The target is a bacterial ADP-ribose pyrophosphatase from Pseudomonadota, an enzyme that hydrolyses ADP-ribose. The sequence used here may represent just one domain of it.

Target sequence: MAHFSMQFGRTEHGKIYKERPSVYGLCARNDEKIALVKVGDATRFHYDLPGGGVESGESDAEAVVREFDEETGLTVWPVRQLNRAGQFWINDGVPTNSLSVFFEVELTATEGSPIEPDHELVWVPVEEALKKVRHDAHSWAILSWLRERTINLRGRR

The binder is a 67-residue minibinder, and it starts from this sequence: SEDEELNLYLGKLFAKRIYDNRGGKAKPTVTNRTTGKRTKAKSQADLAAILAAILAQAKPNREIEVR

Folding the sequences together gives this model.
């Protein structure tokens, strides 16, 4: 059965939306900031969680590790799955439904350099990140993480 | 309860994002795609309450669309 809890975005009648299995990661630093990628240039840019399409022959876990390295230079390891959400959008002119799995990831090293020239790693306070990310699906994942984080902290007293 | 207060706080944050991104003019519809039930949010506060209710659910296999 379907395992997606949320679907975001609007469609245009008559268009065919290509399904794009995707993964994204939430990497928290000191619990105040999370990693985002600023994509684009100084005049036209947006913010996303690090991640992207799953490649042939790769697990979701392998994909999120690869995407973090490529986009941010961070070496991470997925520690748990947060949620899944779909997002309708136009991907470089192609109507797309990104079927995304979101992971909480743990940072293990910072010595790599990103290889994608239009991606810049930024560390953003969580509630600011929730507002800034381009896609509602990413924002919902951040919000879901914040909820669980807050409940866990209250349980520790 | 603390959980209810948290869910409403988060619902307000997300509802504010939705309205800010749409210039305050569009009224979003929340659809349960499994049952077909549609709820058109009457205001930002109404959307926040709808989202808070969604956050309170512990049912991982439900499919919710926000348009």
């Amino acid at each position: 059965m379907a395992h997606f809890s949320m679907q975001f975005g609007r469609t245009e009648h008559g268009k065919i939306y290509k399904e794009r299995p995707s993964v994204y990661g939430l990497c928290a630093r000191n619990d105040e900031k999370i990693a985002l990628v600023k994509v684009g240039d100084a005049t036209r840019f947006h913010y996303d969680l690090p991640g992207g399409g799953v490649e042939s022959g790769e697990s979701d876990a392998e994909a999120v590790v690869r995407e973090f390295d490529e986009e941010t230079g961070l070496t991470v390891w997925p520690v748990r799955q947060l949620n899944r959400a779909g997002q309708f959008w136009i991907n470089d002119g192609v109507p797309t439904n990104s079927l995304s799995v979101f992971f909480e990831v743990e940072l293990t090293a910072t010595e790599g350099s990103p290889i994608e020239p239009d991606h810049e790693l930024v560390w953003v306070p969580v509630e600011e990140a929730l507002k800034k990310v381009r896609h509602d699906a990413h924002s919902w994942a951040i919000l879901s993480w914040l909820r669980e984080r807050t409940i866990n902290l209250r349980g520790r007293r | 309860s603390e959980d209810e207060e948290l869910n409403l706080y988060l619902g307000k944050l997300f509802a504010k994002r939705i309205y800010d991104n749409r210039g305050g003019k569009a009224k979003p519809t929340v659809t349960n795609r499994t049952t077909g039930k549609r709820t058109k949010a009457k205001s930002q506060a109404d959307l926040a309450a709808i989202l808070a209710a969604i956050l309170a659910q512990a049912k991982p296999n439900r499919e919710i669309e926000v348009r």

The site has two parts. One is a helical surface near the target's C-terminus, running from Glu127 to Arg154, with hydrophobic residues such as Leu130, Trp140, Leu143 and Leu146 among charged ones and a short loop from Val133 to His135. The other is the target's N-terminal stretch, where Ser5 to Phe8 form a strand. The starting binder lays its first helix along the helical surface, brings its second helix against Trp140, and pairs its third strand with the target's strand.

All the structures and binding effects that follow come from computation, not from measurement. Each round mutates the working design, meaning the best so far, and is compared with it.

Round 1 tries I64T, in the binder's third strand, and predicted binding stays put. Ile64 makes backbone hydrogen bonds with the target's Ser5 and Gln7 and rests against Met6. With threonine the pose shifts: the backbone of Thr64 bonds to the target's Gln81, while the binder's Thr31 and Arg33 take over the pairing with Gln7 and Ser5. The replacement pairing may explain why so much rearrangement costs so little. The mutation is not kept.

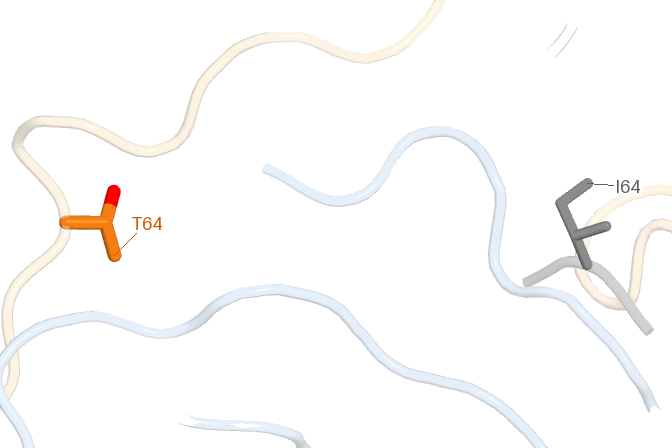
I64T, with the old binder laid onto the new pose and no target residue near enough to draw; in the close-ups, old side chains are gray, new ones orange and target residues blue. Only one of the repeated predictions is pictured each time, with dashes for its possible hydrogen bonds; only those that persist from model to model count as bonds in the text.

In round 2, the sequence containing R17Q is predicted to bind far more loosely. The binder's Arg17, in the first helix, hydrogen-bonds to the target backbone at Leu130, Lys131, Val133, Arg134 and His135, and forms a salt bridge with Asp136. Arginine suits such a place because its long side chain ends in a positive group that donates hydrogen bonds in several directions. The shorter, neutral glutamine still bonds to Leu130 and Lys131 and adds a bond to Ser139, but loses the loop and the salt bridge, which probably explains the drop. The binder's Arg22 pairs with Asp136 instead, without making up the loss. Arg17 stays.

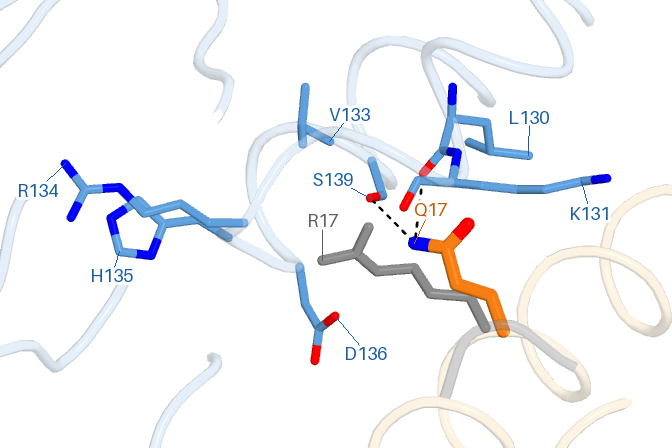
R17Q beside the target's Leu130, Lys131, Val133 to Asp136, and Ser139.

Round 3 brings Y9N, which leaves the modelled complex about as stable as before. Tyr9, in the binder's first helix, leans against the target's Glu127 and hydrogen-bonds to it. Asparagine makes no lasting contact with the target, and the binder's Leu13 also leaves Glu127, while its Arg33 gains a hydrogen bond to Gln7. The Glu127 contacts seem to be worth little, and the working design is unchanged.

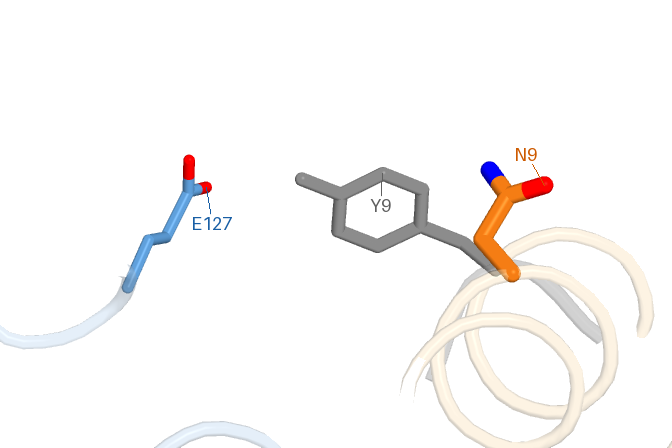
Y9N beside the target's Glu127.

Round 4 combines L6M/R17K, both in the first helix, and predicted binding goes down. Met6 touches the same target residues as Leu6: Arg147, Thr150 and Ile151. Lys17 keeps the salt bridge with Asp136 and bonds to Ser139, but of the backbone partners it holds only Val133. Elsewhere, the binder's Leu51 loses touch with Trp140. The two mutations are not separated, but the thinner network at position 17 is the likelier cause, suggesting that positive charge alone cannot replace arginine. Neither is kept.

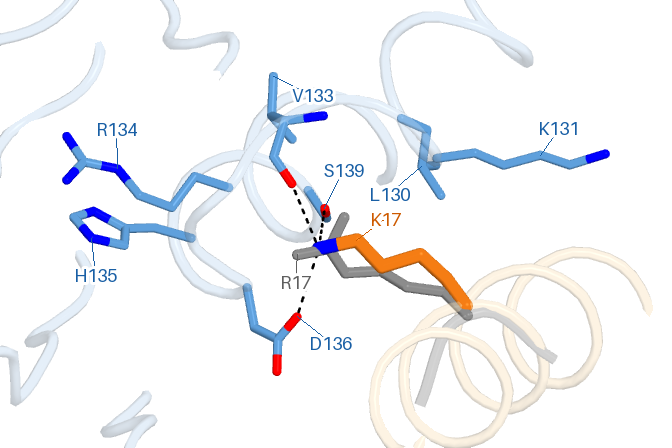
R17K beside the target's Leu130, Lys131, Val133 to Asp136, and Ser139.

In round 5, the sequence containing Y9K/R17T is expected to hold the target more loosely. Lys9 finds no stable partner, although the target's acidic Glu127 is nearby. Thr17 merely touches Leu130 and Lys131, with none of arginine's polar bonds. The pose shifts, the binder's Arg22 again pairs with Asp136, and its Ile64 loses the backbone bond to Ser5. Since losing Tyr9 is tolerated in round 3, suspicion falls mainly on position 17. The pair is dropped.

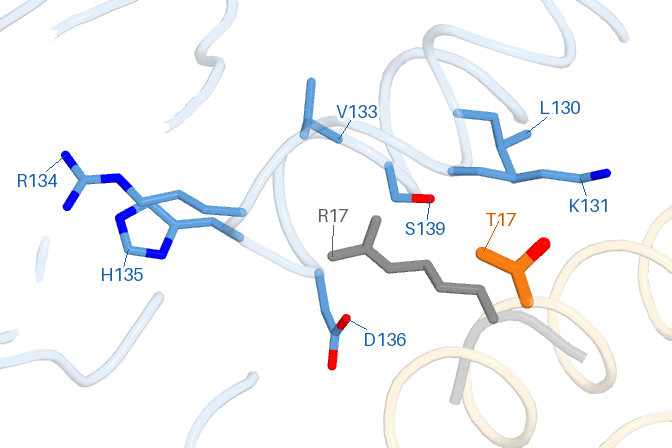
R17T beside the target's Leu130, Lys131, Val133 to Asp136, and Ser139.

The outcome of round 6, Y9F, is a complex of much the same predicted stability. Phenylalanine is tyrosine without the hydroxyl, so it cannot hydrogen-bond to the target's Glu127, and its ring does not stay against the target either. The binder's Leu13 again leaves Glu127. With a small polar residue and an aromatic one both tolerated, position 9 looks peripheral. Tyr9 remains.

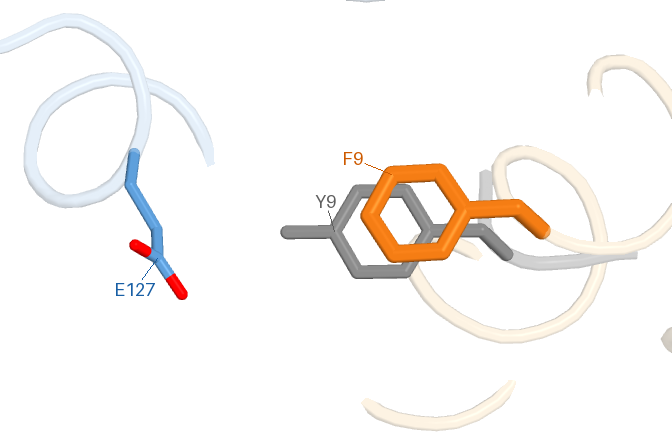
Y9F beside the target's Glu127.

Round 7 combines E2Q/R62L, and predicted binding goes up. At the start of the binder's first helix, Gln2 keeps the contact and backbone hydrogen bond that Glu2 makes with the target's Arg154. In the loop before the third strand, Arg62 only grazes the target's Phe4 and Ser5, whereas Leu62 lies against Phe4 and makes a backbone hydrogen bond with Ser5. This extends the strand pairing and is a plausible source of the gain, though neither mutation is tested alone. Both enter the working design.

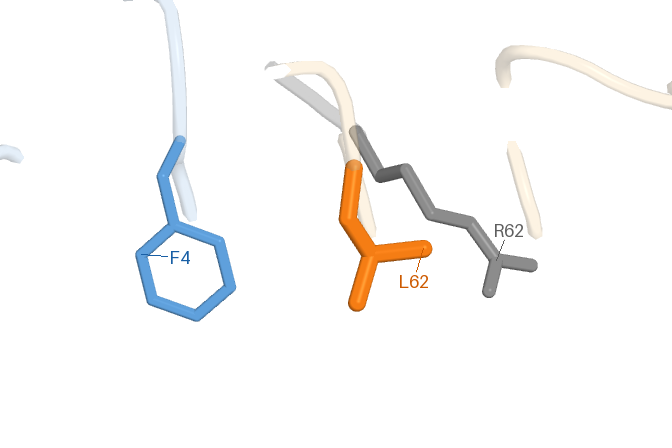
R62L beside the target's Phe4.

In round 8, the sequence containing L55Y is predicted to bind about as tightly as the new working design. Leu55, in the binder's second helix, touches the target's Trp140, Leu143 and Arg147, and has a backbone hydrogen bond with Arg147. Tyrosine keeps its hold on Trp140 and Arg147 but gives up Leu143 and the hydrogen bond. Meanwhile the binder's Ile54 gains contact with Phe4 and Met6, so losses and gains may roughly cancel. Leu55 is retained.

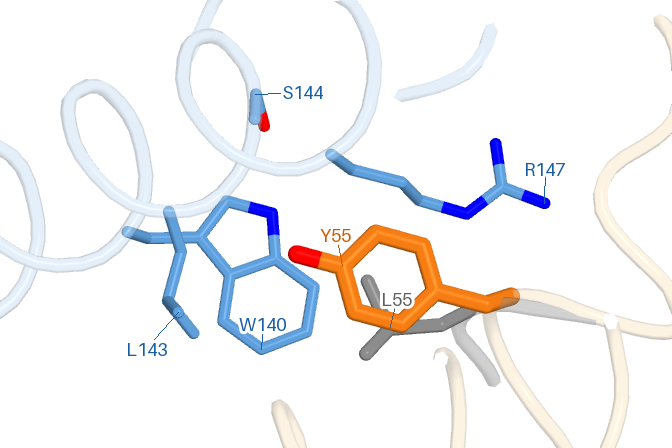
L55Y beside the target's Trp140, Leu143, Ser144 and Arg147.

Round 9 brings L10D/R33T, which greatly destabilizes the predicted complex. The variant has no reliable placement on the target, so its new contacts cannot be read. In the working design, Leu10 of the first helix sits against the target's Leu143, Leu146 and Arg147, and Arg33, in a loop, touches Gln7. Burying aspartate among leucines would strip water from a charged group and remove hydrophobic contact. L10D is therefore the likelier culprit, although R33T may contribute. Both are discarded.

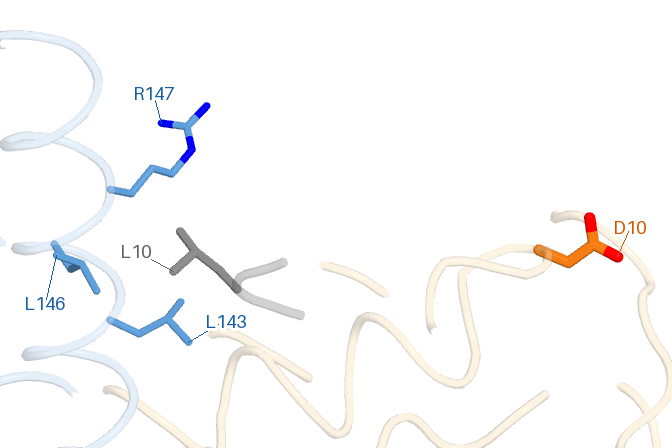
L10D, with the variant laid onto the earlier design's pose, beside the target's Leu143, Leu146 and Arg147.

Round 10 combines L13Y/E65L, and predicted binding goes down. Leu13, in the first helix, touches the target's Glu127. Tyr13 bonds to the backbone of that residue and lies against Leu130 and Lys131. In the third strand, Leu65 loses the contact that Glu65 has with the target's Gln7. Other contacts go too: the binder's Tyr9 with Glu127, its Leu10 with Leu146, and the backbone bond from its Leu62 to Ser5. The cost could arise at either site, and neither mutation is kept.

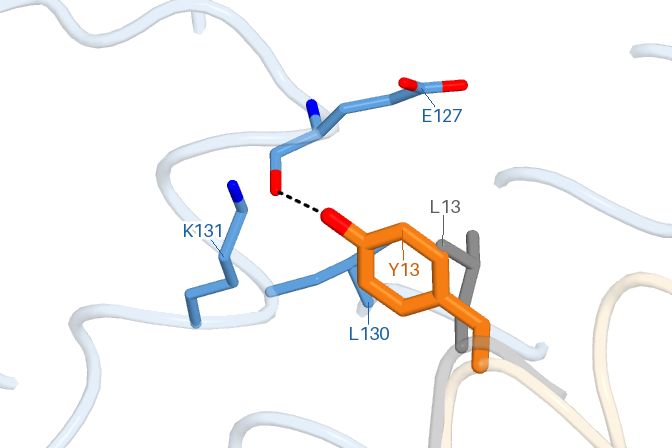
L13Y beside the target's Glu127, Leu130 and Lys131.

In round 11, the sequence containing L13F binds with essentially unchanged predicted tightness. Phe13 keeps contact with the target's Glu127 and also reaches Leu130 and Lys131, while the binder's Tyr9 and Leu10 lose the same contacts as in round 10. An aromatic ring thus seems to fit here, which points to the tyrosine hydroxyl or to E65L as the trouble in that round. Leu13 stays.

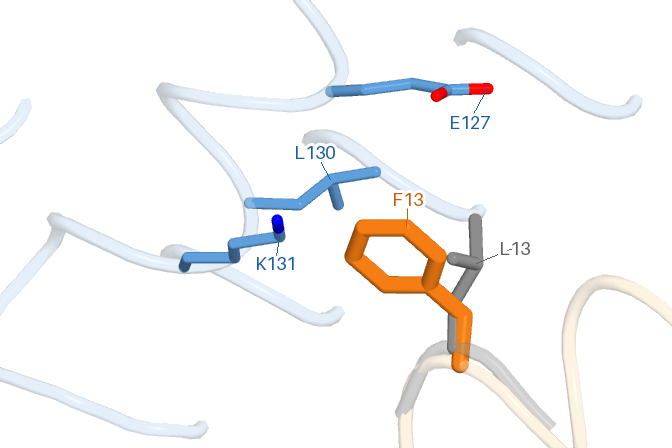
L13F beside the target's Glu127, Leu130 and Lys131.

The outcome of round 12, L62E, is a more stable predicted complex. In the binder's loop, Glu62 keeps the backbone hydrogen bond with the target's Ser5 but gives up leucine's contact with Phe4, which the binder's Ile54 now touches instead. A hydrophobic side chain at position 62 is apparently unnecessary, and the backbone bond is what the two favored residues share. The contacts do not clearly explain why glutamate does better. L62E joins Gln2 in the working design.

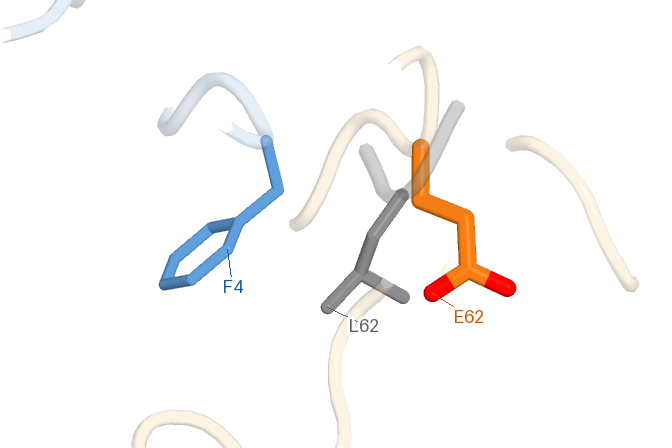
L62E beside the target's Phe4.

Round 13 combines R17Q/I64W, and predicted binding goes down. Gln17 touches the target's Leu130 and Lys131, but hydrogen-bonds only to the backbone of Lys131 and has no salt bridge. The binder's Asn21 bonds to Asp136 in its place. Trp64 preserves the strand pairing and the Met6 contact and adds Phe4, while the binder's Leu51 leaves Trp140. Given round 2, R17Q probably accounts for the decline, and the tryptophan's own effect is unknown. The pair is not adopted.

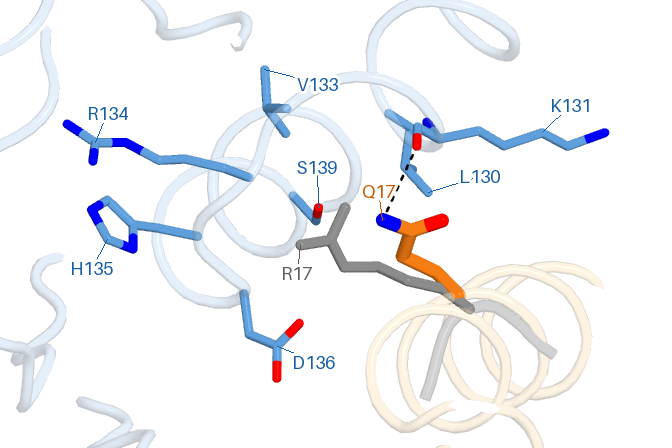
R17Q beside the target's Leu130, Lys131, Val133 to Asp136, and Ser139.

In round 14, the sequence containing F14W/R17M is predicted to bind far more loosely. Phe14, in the first helix, sits among the target's Phe8, Asp136, Ser139, Trp140 and Leu143. The bulkier Trp14 keeps the hydrophobic partners and adds Met6, but loses Asp136 and Ser139. Met17 touches Leu130 and Lys131, yet its side chain offers neither charge nor hydrogen-bond donors. The binder's Tyr9, Leu10 and Leu13 also lose contacts, hinting that the helix sits less well. Removing arginine could explain much of this, so Trp14 cannot be judged separately. Neither is kept.

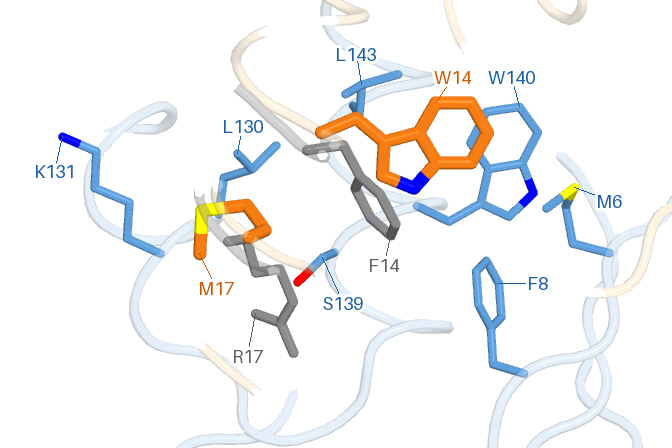
F14W/R17M among the target's Met6, Phe8, Leu130, Lys131, Ser139, Trp140 and Leu143.

Round 15 brings I54R, which destabilizes the modelled complex. Ile54, in the binder's second helix, rests against the target's Phe4. Arg54 instead lies along Met6 and Trp140 and hydrogen-bonds to the backbone of Ser5. The binder's Glu62 loses its own bond to Ser5, its Ala58 leaves Phe4, and its Leu13 leaves Leu130. Arginine seems to bring a charge into hydrophobic surroundings and to gain its hydrogen bond at the expense of the strand pairing. Ile54 stays.

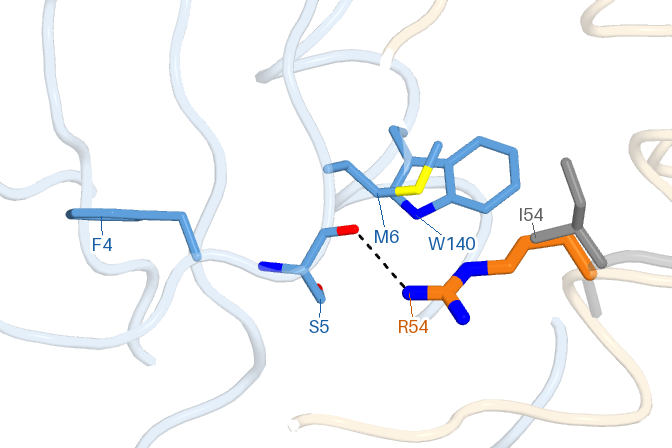
I54R beside the target's Phe4, Ser5, Met6 and Trp140.

Round 16 combines L6E/I64M, and predicted binding goes down. Glu6 touches and hydrogen-bonds to the target's Thr150 but loses leucine's contacts with Arg147 and Ile151, and the binder's Gln2 loses its backbone bond to Arg154. Met64 keeps the strand pairing and the Met6 contact and adds Phe4. Because the losses cluster at the start of the first helix, L6E is the more probable cause, though it is not tested alone. Both are dropped.

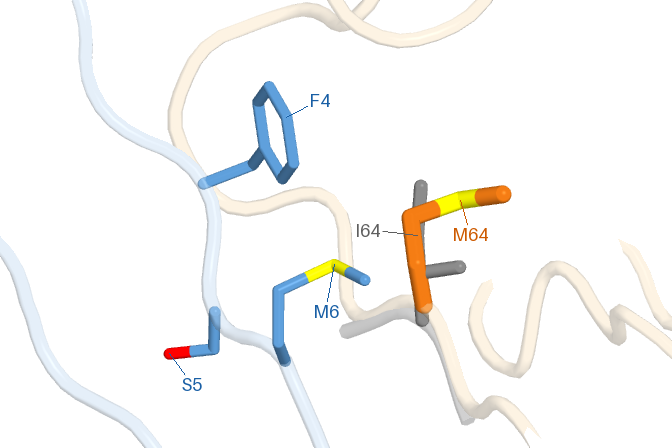
I64M beside the target's Phe4, Ser5 and Met6.

In round 17, the sequence containing I64F is expected to bind about as tightly as the working design. Like tryptophan and methionine, Phe64 keeps the backbone bonds with the target's Ser5 and Gln7, touches Met6 and reaches Phe4. With this mutation made alone, the extra hydrophobic contact brings no clear benefit, suggesting that position 64 serves mainly through its backbone. Ile64 is retained.

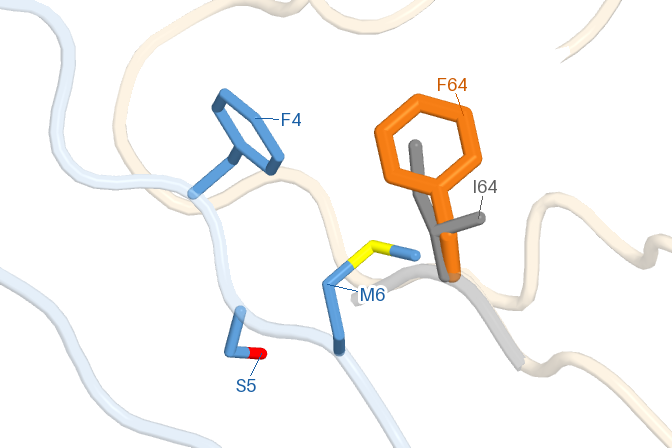
I64F beside the target's Phe4, Ser5 and Met6.

The best design overall is the one from round 12, which differs from the start by E2Q/R62E. It is predicted to bind better than the starting design, and its interface is modelled with confidence.

Final sequence: SQDEELNLYLGKLFAKRIYDNRGGKAKPTVTNRTTGKRTKAKSQADLAAILAAILAQAKPNEEIEVR

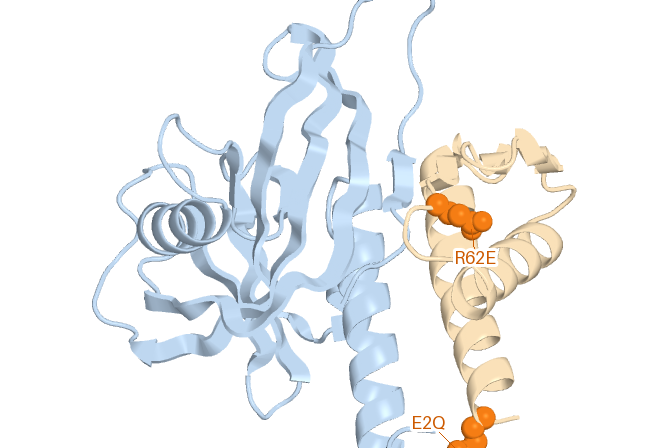
The whole final complex, with the target pale blue, the binder pale orange and the side chains that differ from the start shown as orange spheres.

For this target, the predictions favor above all an arginine at binder position 17, where it bonds to the target backbone between Leu130 and His135 and pairs with Asp136. Every variant that replaces it, with glutamine, lysine, threonine or methionine, fares worse, although only glutamine is tested alone. They also favor a hydrophobic face made of the binder's Leu6, Leu10, Phe14, Leu51, Ile54 and Leu55, covering the target's Phe4, Phe8, Trp140, Leu143, Leu146 and Ile151. Charged residues on that face are best avoided, with direct evidence at position 54 and evidence from paired mutations at positions 6 and 10.

Along the target's N-terminal strand, the predictions favor backbone pairing of binder positions 62, 64 and 66 with Ser5 and Gln7, with glutamate the best residue tried at 62. Position 9 tolerates asparagine or phenylalanine, and positions 13, 55 and 64 can each accept an aromatic ring, but none of these changes improves predicted binding.